Side-chain substitutions in a minibinder against a Bacillaceae winged helix-turn-helix protein

The starting design was an 83-residue minibinder whose second and third helices lay against a winged helix-turn-helix domain-containing protein from Bacillaceae. All structures were computed rather than measured, and each change in binding reflects how favorably a variant's interface was predicted.

Target sequence: MDKDNGFPNNKQLREATLIALEELGGSAKTQDINAKVIELLEIPEDIVKLPHPDGVCTLLDYRLRWARTDLKGIRSIENTKRGIWSLVHIQKNDFN

Starting design: SEAPIDAAVADFIAKVLKALPGDIKNDYLKEVVEDQVAEHMYNAYDKYVEKGLTEKEAAEVVARKVNKNLDIIVGALREALHQ

Predicted starting complex, target first:
């Protein structure tokens, strides 16, 4: 059995991040988004606590940071100020 | 005046960018690397301040830890940029 069994993949983390932001009203602190993702995906606490090799963050924190970077790259979310992420509002296509 | 953490972030970003020769082909990839490093360092810094360190102490601890682990951080970025 792979020791990564039960750890969410990148697609799950990206999708849960979007749902978390929506449930939090479209804009939220990184800490609150990550807590909601853990709840949504029912991530076991022993996985949540796994350390990243850099000794500074958890492995889940690291993976969620890349999920946000990926979502920012496709313009689904934006970092509206330090530590706060917001869903990108999609305006109607008939802007002139 | 520049806060100690802002200076530490800027200094470490410069080191990371120099350590990724040829992998930073455009402004988008440069921004990705800068954002990754900055978010990593600010998140760690905020946690140390929340635990009771002064802003100066927190910035120094974060800077020491990321500089000690430069190769690990660069390696992870290089892998991610190849996807």
């Amino acid at each position: 059995m792979d020791k990564d069994n039960g750890f969410p993949n990148n697609k799950q983390l990206r999708e849960a991040t979007l749902i978390a932001l929506e449930e939090l009203g479209g804009s939220a602190k990184t800490q609150d988004i990550n807590a909601k993702v853990i709840e949504l995906l029912e991530i076991p606490e022993d996985i949540v606590k796994l350390p990243h090799p850099d000794g500074v963050c958890t492995l889940l924190d690291y993976r969620l940071r890349w999920a946000r970077t990926d979502l920012k790259g496709i313009r689904s979310i934006e970092n509206t100020k330090r530590g706060i992420w917001s869903l990108v509002h999609i305006q109607k296509n008939d802007f002139n | 005046s520049e806060a100690p953490i802002d200076a530490a972030v800027a200094d470490f970003i410069a080191k990371v960018l120099k350590a990724l020769p040829g992998d930073i082909k455009n402004d988008y990839l440069k921004e990705v690397v800068e954002d990754q490093v900055a978010e990593h360092m600010y998140n760690a810094y905020d946690k140390y301040v929340e635990k009771g360190l002064t802003e100066k102490e927190a910035a120094e601890v974060v800077a020491r830890k990321v500089n000690k682990n430069l190769d690990i951080i660069v390696g992870a970025l290089r892998e991610a940029l190849h996807q």

The binder's second helix ran along the target helix bearing Arg65, Trp66, Arg68, Thr69 and Lys72, while its third helix covered Tyr62, Trp66 and the target loop from Pro53 to Val56. Each variant was built on the reference, the best design up to that point. Throughout, substituted residues are the binder's and their contact partners the target's.

Asp35Glu lengthened a second-helix side chain that formed a salt bridge with target Lys72. Computed binding held steady. Glutamate kept the bridge, suggesting that the flexible lysine could accommodate either length of acid.

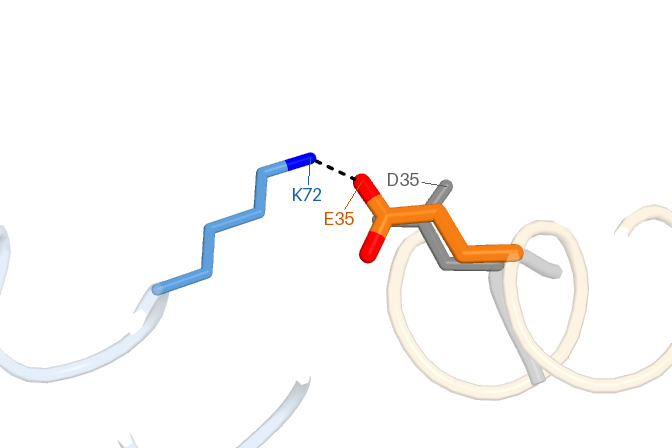
Asp35Glu beside target Lys72, with the old side chain gray, the new one orange and target residues blue. In every panel, a dashed line is a polar contact in that particular model; the discussion ignores those that don't recur across predictions.

Tyr28Gln replaced a second-helix ring that only grazed target Gly73. The variant scored level with the reference. Glutamine found no lasting partner, and the ring had probably contributed little.

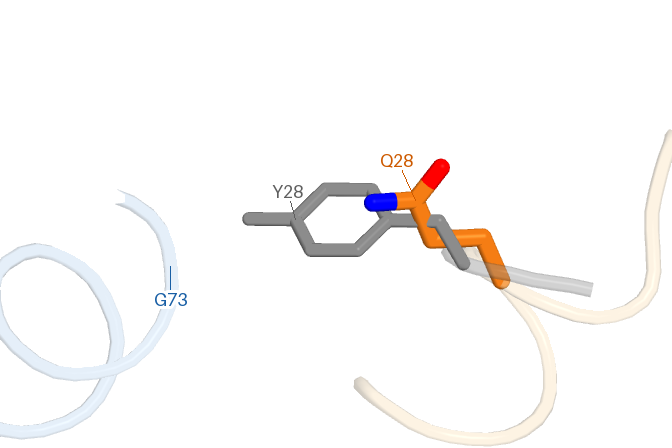
Tyr28Gln near target Gly73.

Glu39Trp altered a second-helix residue that lay against target Arg65 and paired with Arg68. The predicted loss was large, and the binder could no longer be placed with confidence. Tryptophan removed the charge complementing these arginines and may also have been too bulky.

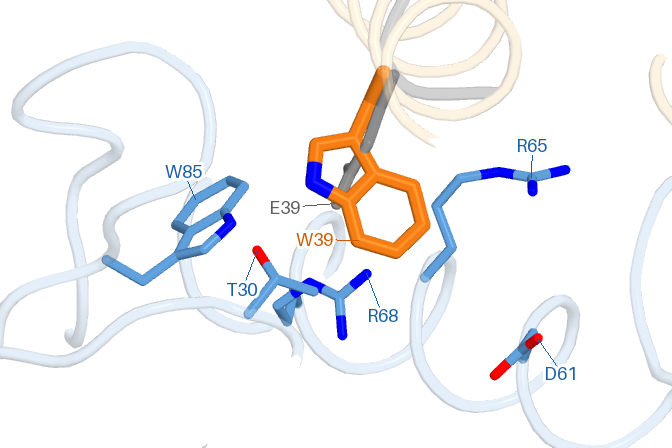
Glu39Trp laid onto the earlier design's pose, with target Thr30, Asp61, Arg65, Arg68 and Trp85.

Ala44Arg introduced a long, positive side chain where the second helix just brushed target Val56. This variant scored far below the reference, with no reliable binding arrangement. There may have been too little room for arginine beside the loop.

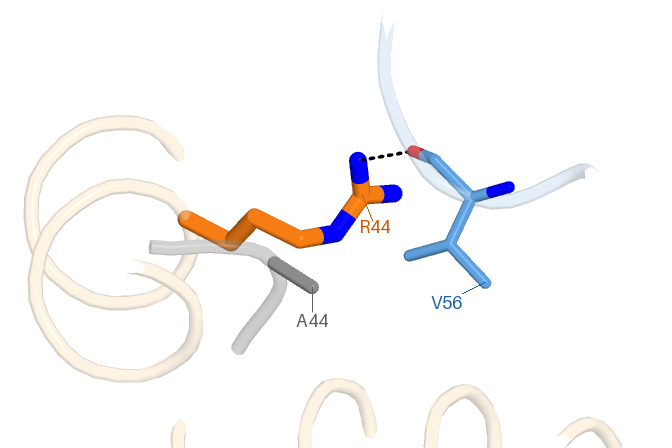
Ala44Arg near target Val56.

Glu39Gln neutralized the partner of target Arg68 while preserving its shape. The modelled interaction became weaker. Glutamine packed against Arg65 and Trp85 and hydrogen-bonded to Thr69, but the salt bridge was gone, as was binder Lys65's contact with Val56. Together with the tryptophan result, this suggested that the negative charge mattered.

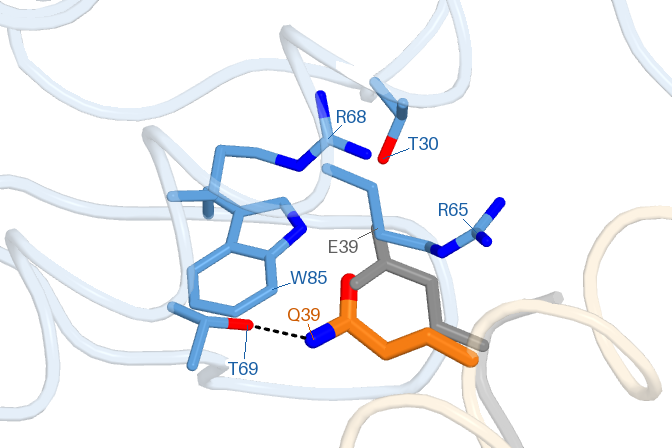
Glu39Gln among target Thr30, Arg65, Arg68, Thr69 and Trp85.

Glu31Met exchanged a second-helix acid, in marginal contact with target Lys72, for a hydrophobic residue. Computed binding fell sharply, and the binder's placement became uncertain. So faint a contact did not explain the drop, although lost attraction to the lysine may have contributed.

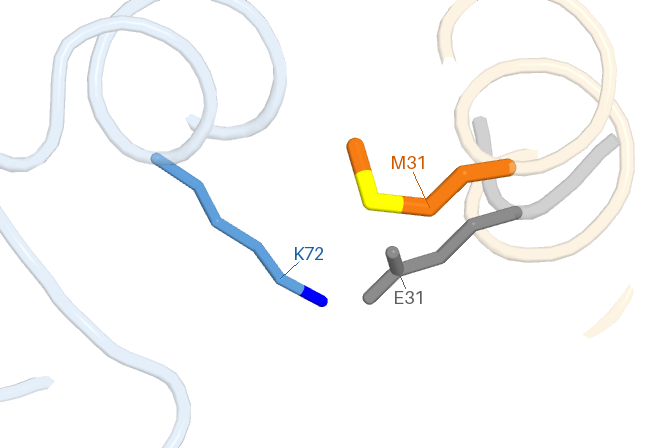
Glu31Met near target Lys72.

Tyr42Trp and Lys47Asp were made together on the second helix, where the tyrosine rested on target Arg82 and the lysine paired with Asp61. The result was a predicted loss. Tryptophan still lay against Arg82, but the new aspartate had no stable partner, plausibly because an acid now stood near another acid.

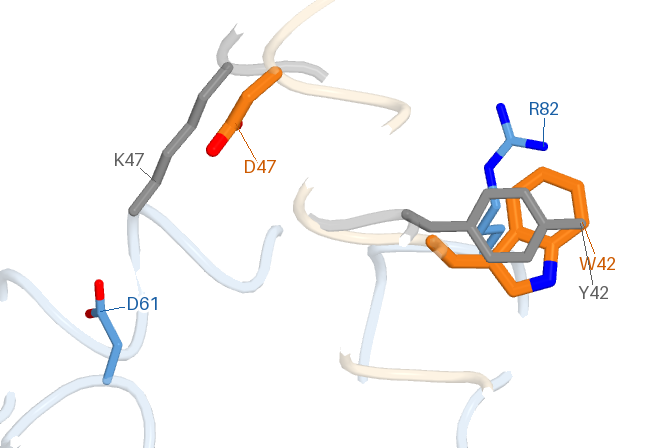
Tyr42Trp and Lys47Asp with target Asp61 and Arg82.

Tyr42Trp alone enlarged the ring lying against target Arg82. The modelled interaction was essentially unchanged. Either aromatic residue could evidently pack on the arginine, which pointed to Lys47Asp, and its broken salt bridge, as the likely cause of the preceding loss.

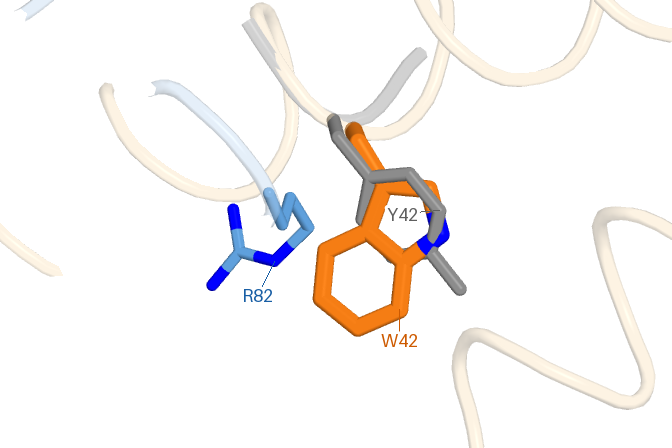
Tyr42Trp beside target Arg82.

Lys65Tyr changed a third-helix residue that leaned on target Val56. Computed binding went down. Tyrosine touched the same valine, so the contacts offered no clear explanation.

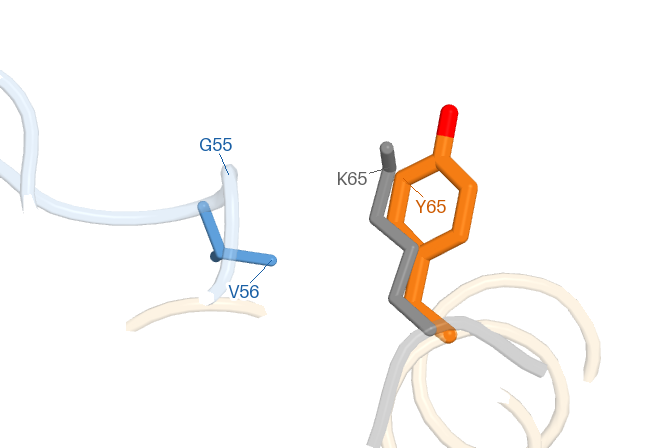
Lys65Tyr with target Gly55 and Val56.

Val32Lys placed a charge on the second helix where valine had nestled against target Trp66 and Thr69. The variant scored well below the reference, by a large margin, and no dependable complex emerged. A long, charged side chain was probably a poor fit for a patch that a compact hydrophobic one had covered.

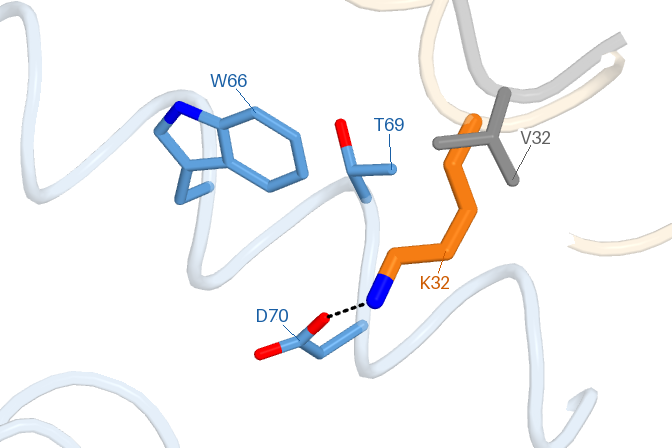
Val32Lys with target Trp66, Thr69 and Asp70.

Ala76Phe enlarged a third-helix residue whose methyl group touched target Tyr62. The modelled interaction grew stronger, and this variant became the reference. Phenylalanine kept the Tyr62 contact and reached His52 and Pro53 as well. Its ring appeared to fill space among these three cyclic side chains that alanine had left open.

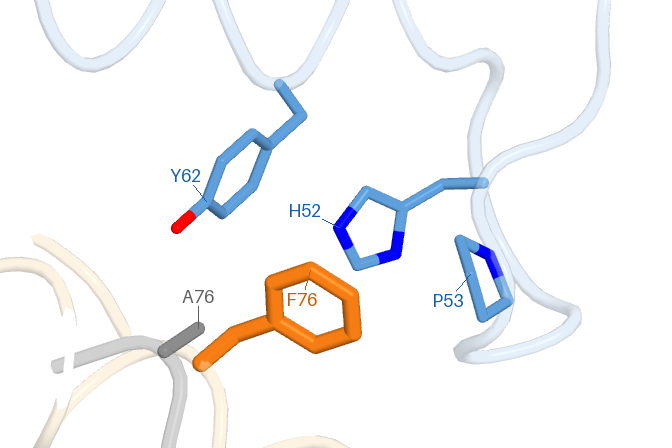
Ala76Phe among target His52, Pro53 and Tyr62.

Ile5Leu rearranged a first-helix side chain at the fringe of target Arg82. It brought a predicted gain and was carried forward. Leucine made no persistent contact with the target, leaving the improvement unexplained by the interface.

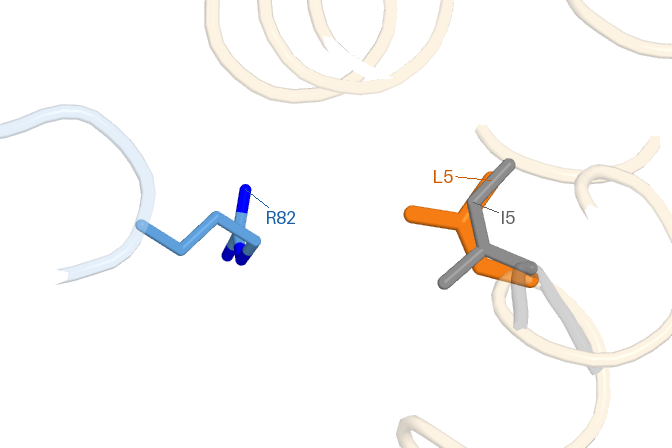
Ile5Leu near target Arg82.

His40Leu and Ala80Arg were introduced together. On the second helix, the histidine had hydrogen-bonded to target Asp54 and Arg65 and packed against Val56, Cys57 and Arg65; on the third, the alanine had touched Trp66. The pair scored above the reference, and both were retained. Leucine gave up the hydrogen bonds but preserved the packing, while arginine lay on Trp66 and added a salt bridge to Asp70. Binder Val66 also replaced binder Lys65 against target Val56. A better hydrophobic fit at the loop and the new charge pair were both plausible causes, but neither substitution was tested alone.

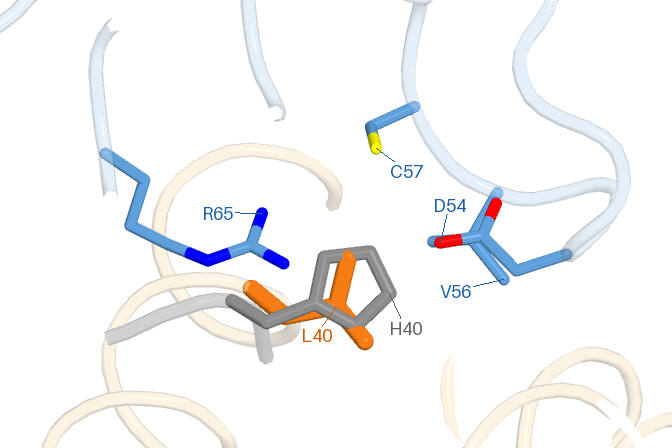
His40Leu with target Asp54, Val56, Cys57 and Arg65.

Glu31Gly and Arg80Leu altered two charged residues. In the current reference, Glu31 formed a salt bridge with target Lys72, and Arg80 contacted Trp66 and Asp70. Computed binding declined. Glycine had no steady partner, and leucine kept only the Trp66 packing. Losing both salt bridges probably outweighed a new one between binder Glu2 and target Arg82, although the two substitutions' shares could not be separated.

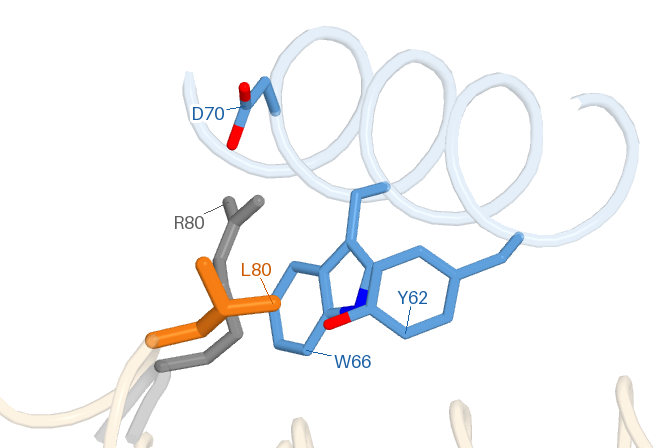
Arg80Leu with target Tyr62, Trp66 and Asp70.

Leu5Ile restored the original first-helix residue in place of a leucine that stood clear of the target. There was no appreciable predicted change, so leucine stayed. Isoleucine again skimmed Arg82, and binder Gln36 regained a hydrogen bond to the backbone of target Arg65. The neutral reversal suggested that the earlier gain at position 5 was fragile or depended on the surrounding sequence.

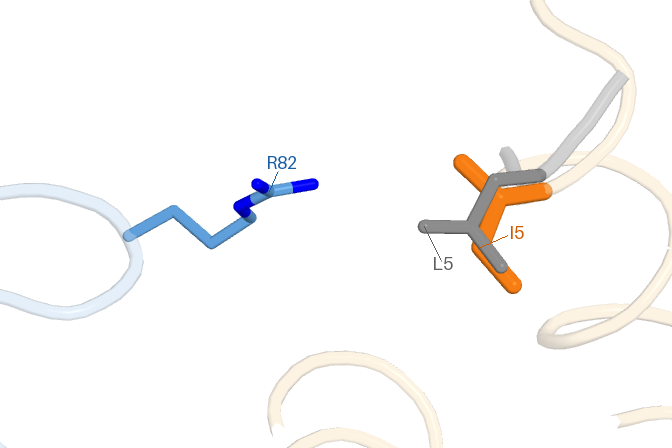
Leu5Ile near target Arg82.

Gln36Leu replaced a central second-helix amide that hydrogen-bonded to target Arg65, Trp66 and Thr69 and packed against the first two. The modelled interaction became much weaker. Leucine touched all three residues but could not form side-chain hydrogen bonds, and the bridge from binder Glu31 to target Lys72 also disappeared. Packing alone seemed insufficient at this site, where leucine probably covered polar groups without satisfying them.

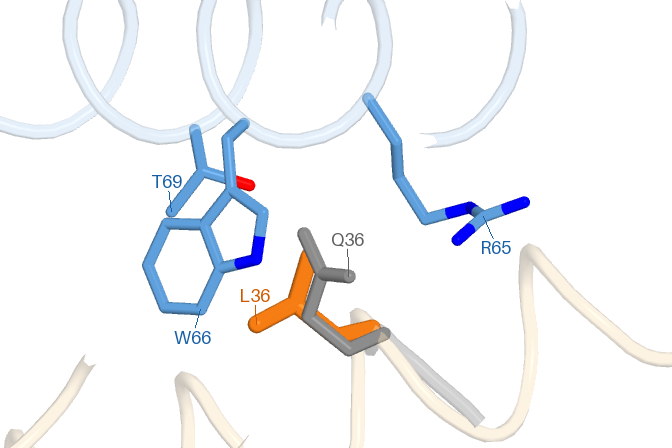
Gln36Leu with target Arg65, Trp66 and Thr69.

Ala38Gly removed a second-helix methyl group that had no regular target contact. Computed binding stayed about the same, and the reference was kept. Glycine likewise made no stable contact, consistent with a position outside the interface.

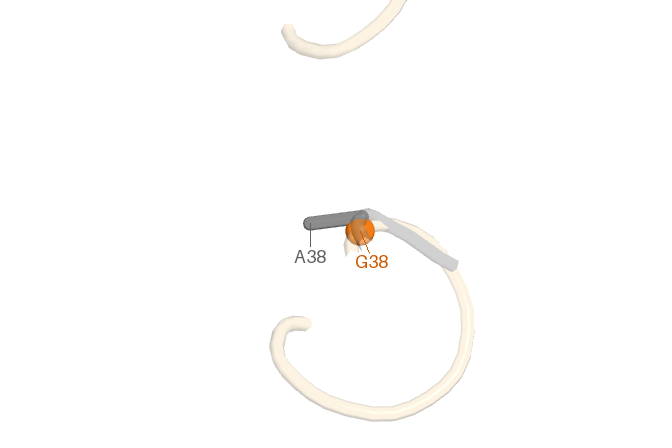
Ala38Gly, with no target residue close enough to be drawn.

The best design overall carried Ile5Leu, His40Leu, Ala76Phe and Ala80Arg. It scored far above the starting design, and its interface was predicted with confidence.

Final design: SEAPLDAAVADFIAKVLKALPGDIKNDYLKEVVEDQVAELMYNAYDKYVEKGLTEKEAAEVVARKVNKNLDIIVGFLRERLHQ

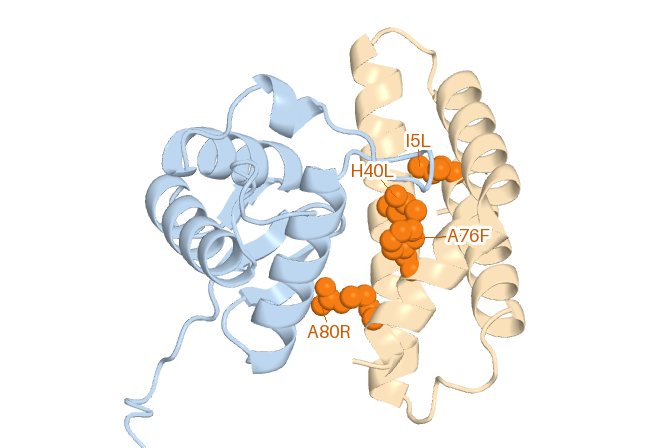
The final complex, with the target pale blue, the binder pale orange and side chains that differ from the start as orange spheres.

The predictions favored a binder centered on target Arg65, Trp66 and Thr69, with a hydrogen-bonding glutamine at binder position 36 and a compact hydrophobic valine at 32. Around this core they favored complementary charges: glutamate at 39 for target Arg68, glutamate at 31 and either acid at 35 for Lys72, and lysine at 47 for Asp61. Phenylalanine at 76 suited the site formed by target His52, Pro53 and Tyr62, and either tyrosine or tryptophan at 42 served against Arg82. Leucine at 40, facing Val56 and Cys57, and arginine at 80, spanning Trp66 and Asp70, were favored as a pair. Binder Asn69 and Ile72 also contacted the target loop but were never varied. The changes to avoid, on this computed evidence, were replacing the amide at 36 with a hydrophobic group, removing the acids at 31 or 39, reversing the charge at 47, placing long positive side chains at 32 or 44, and putting tyrosine at 65.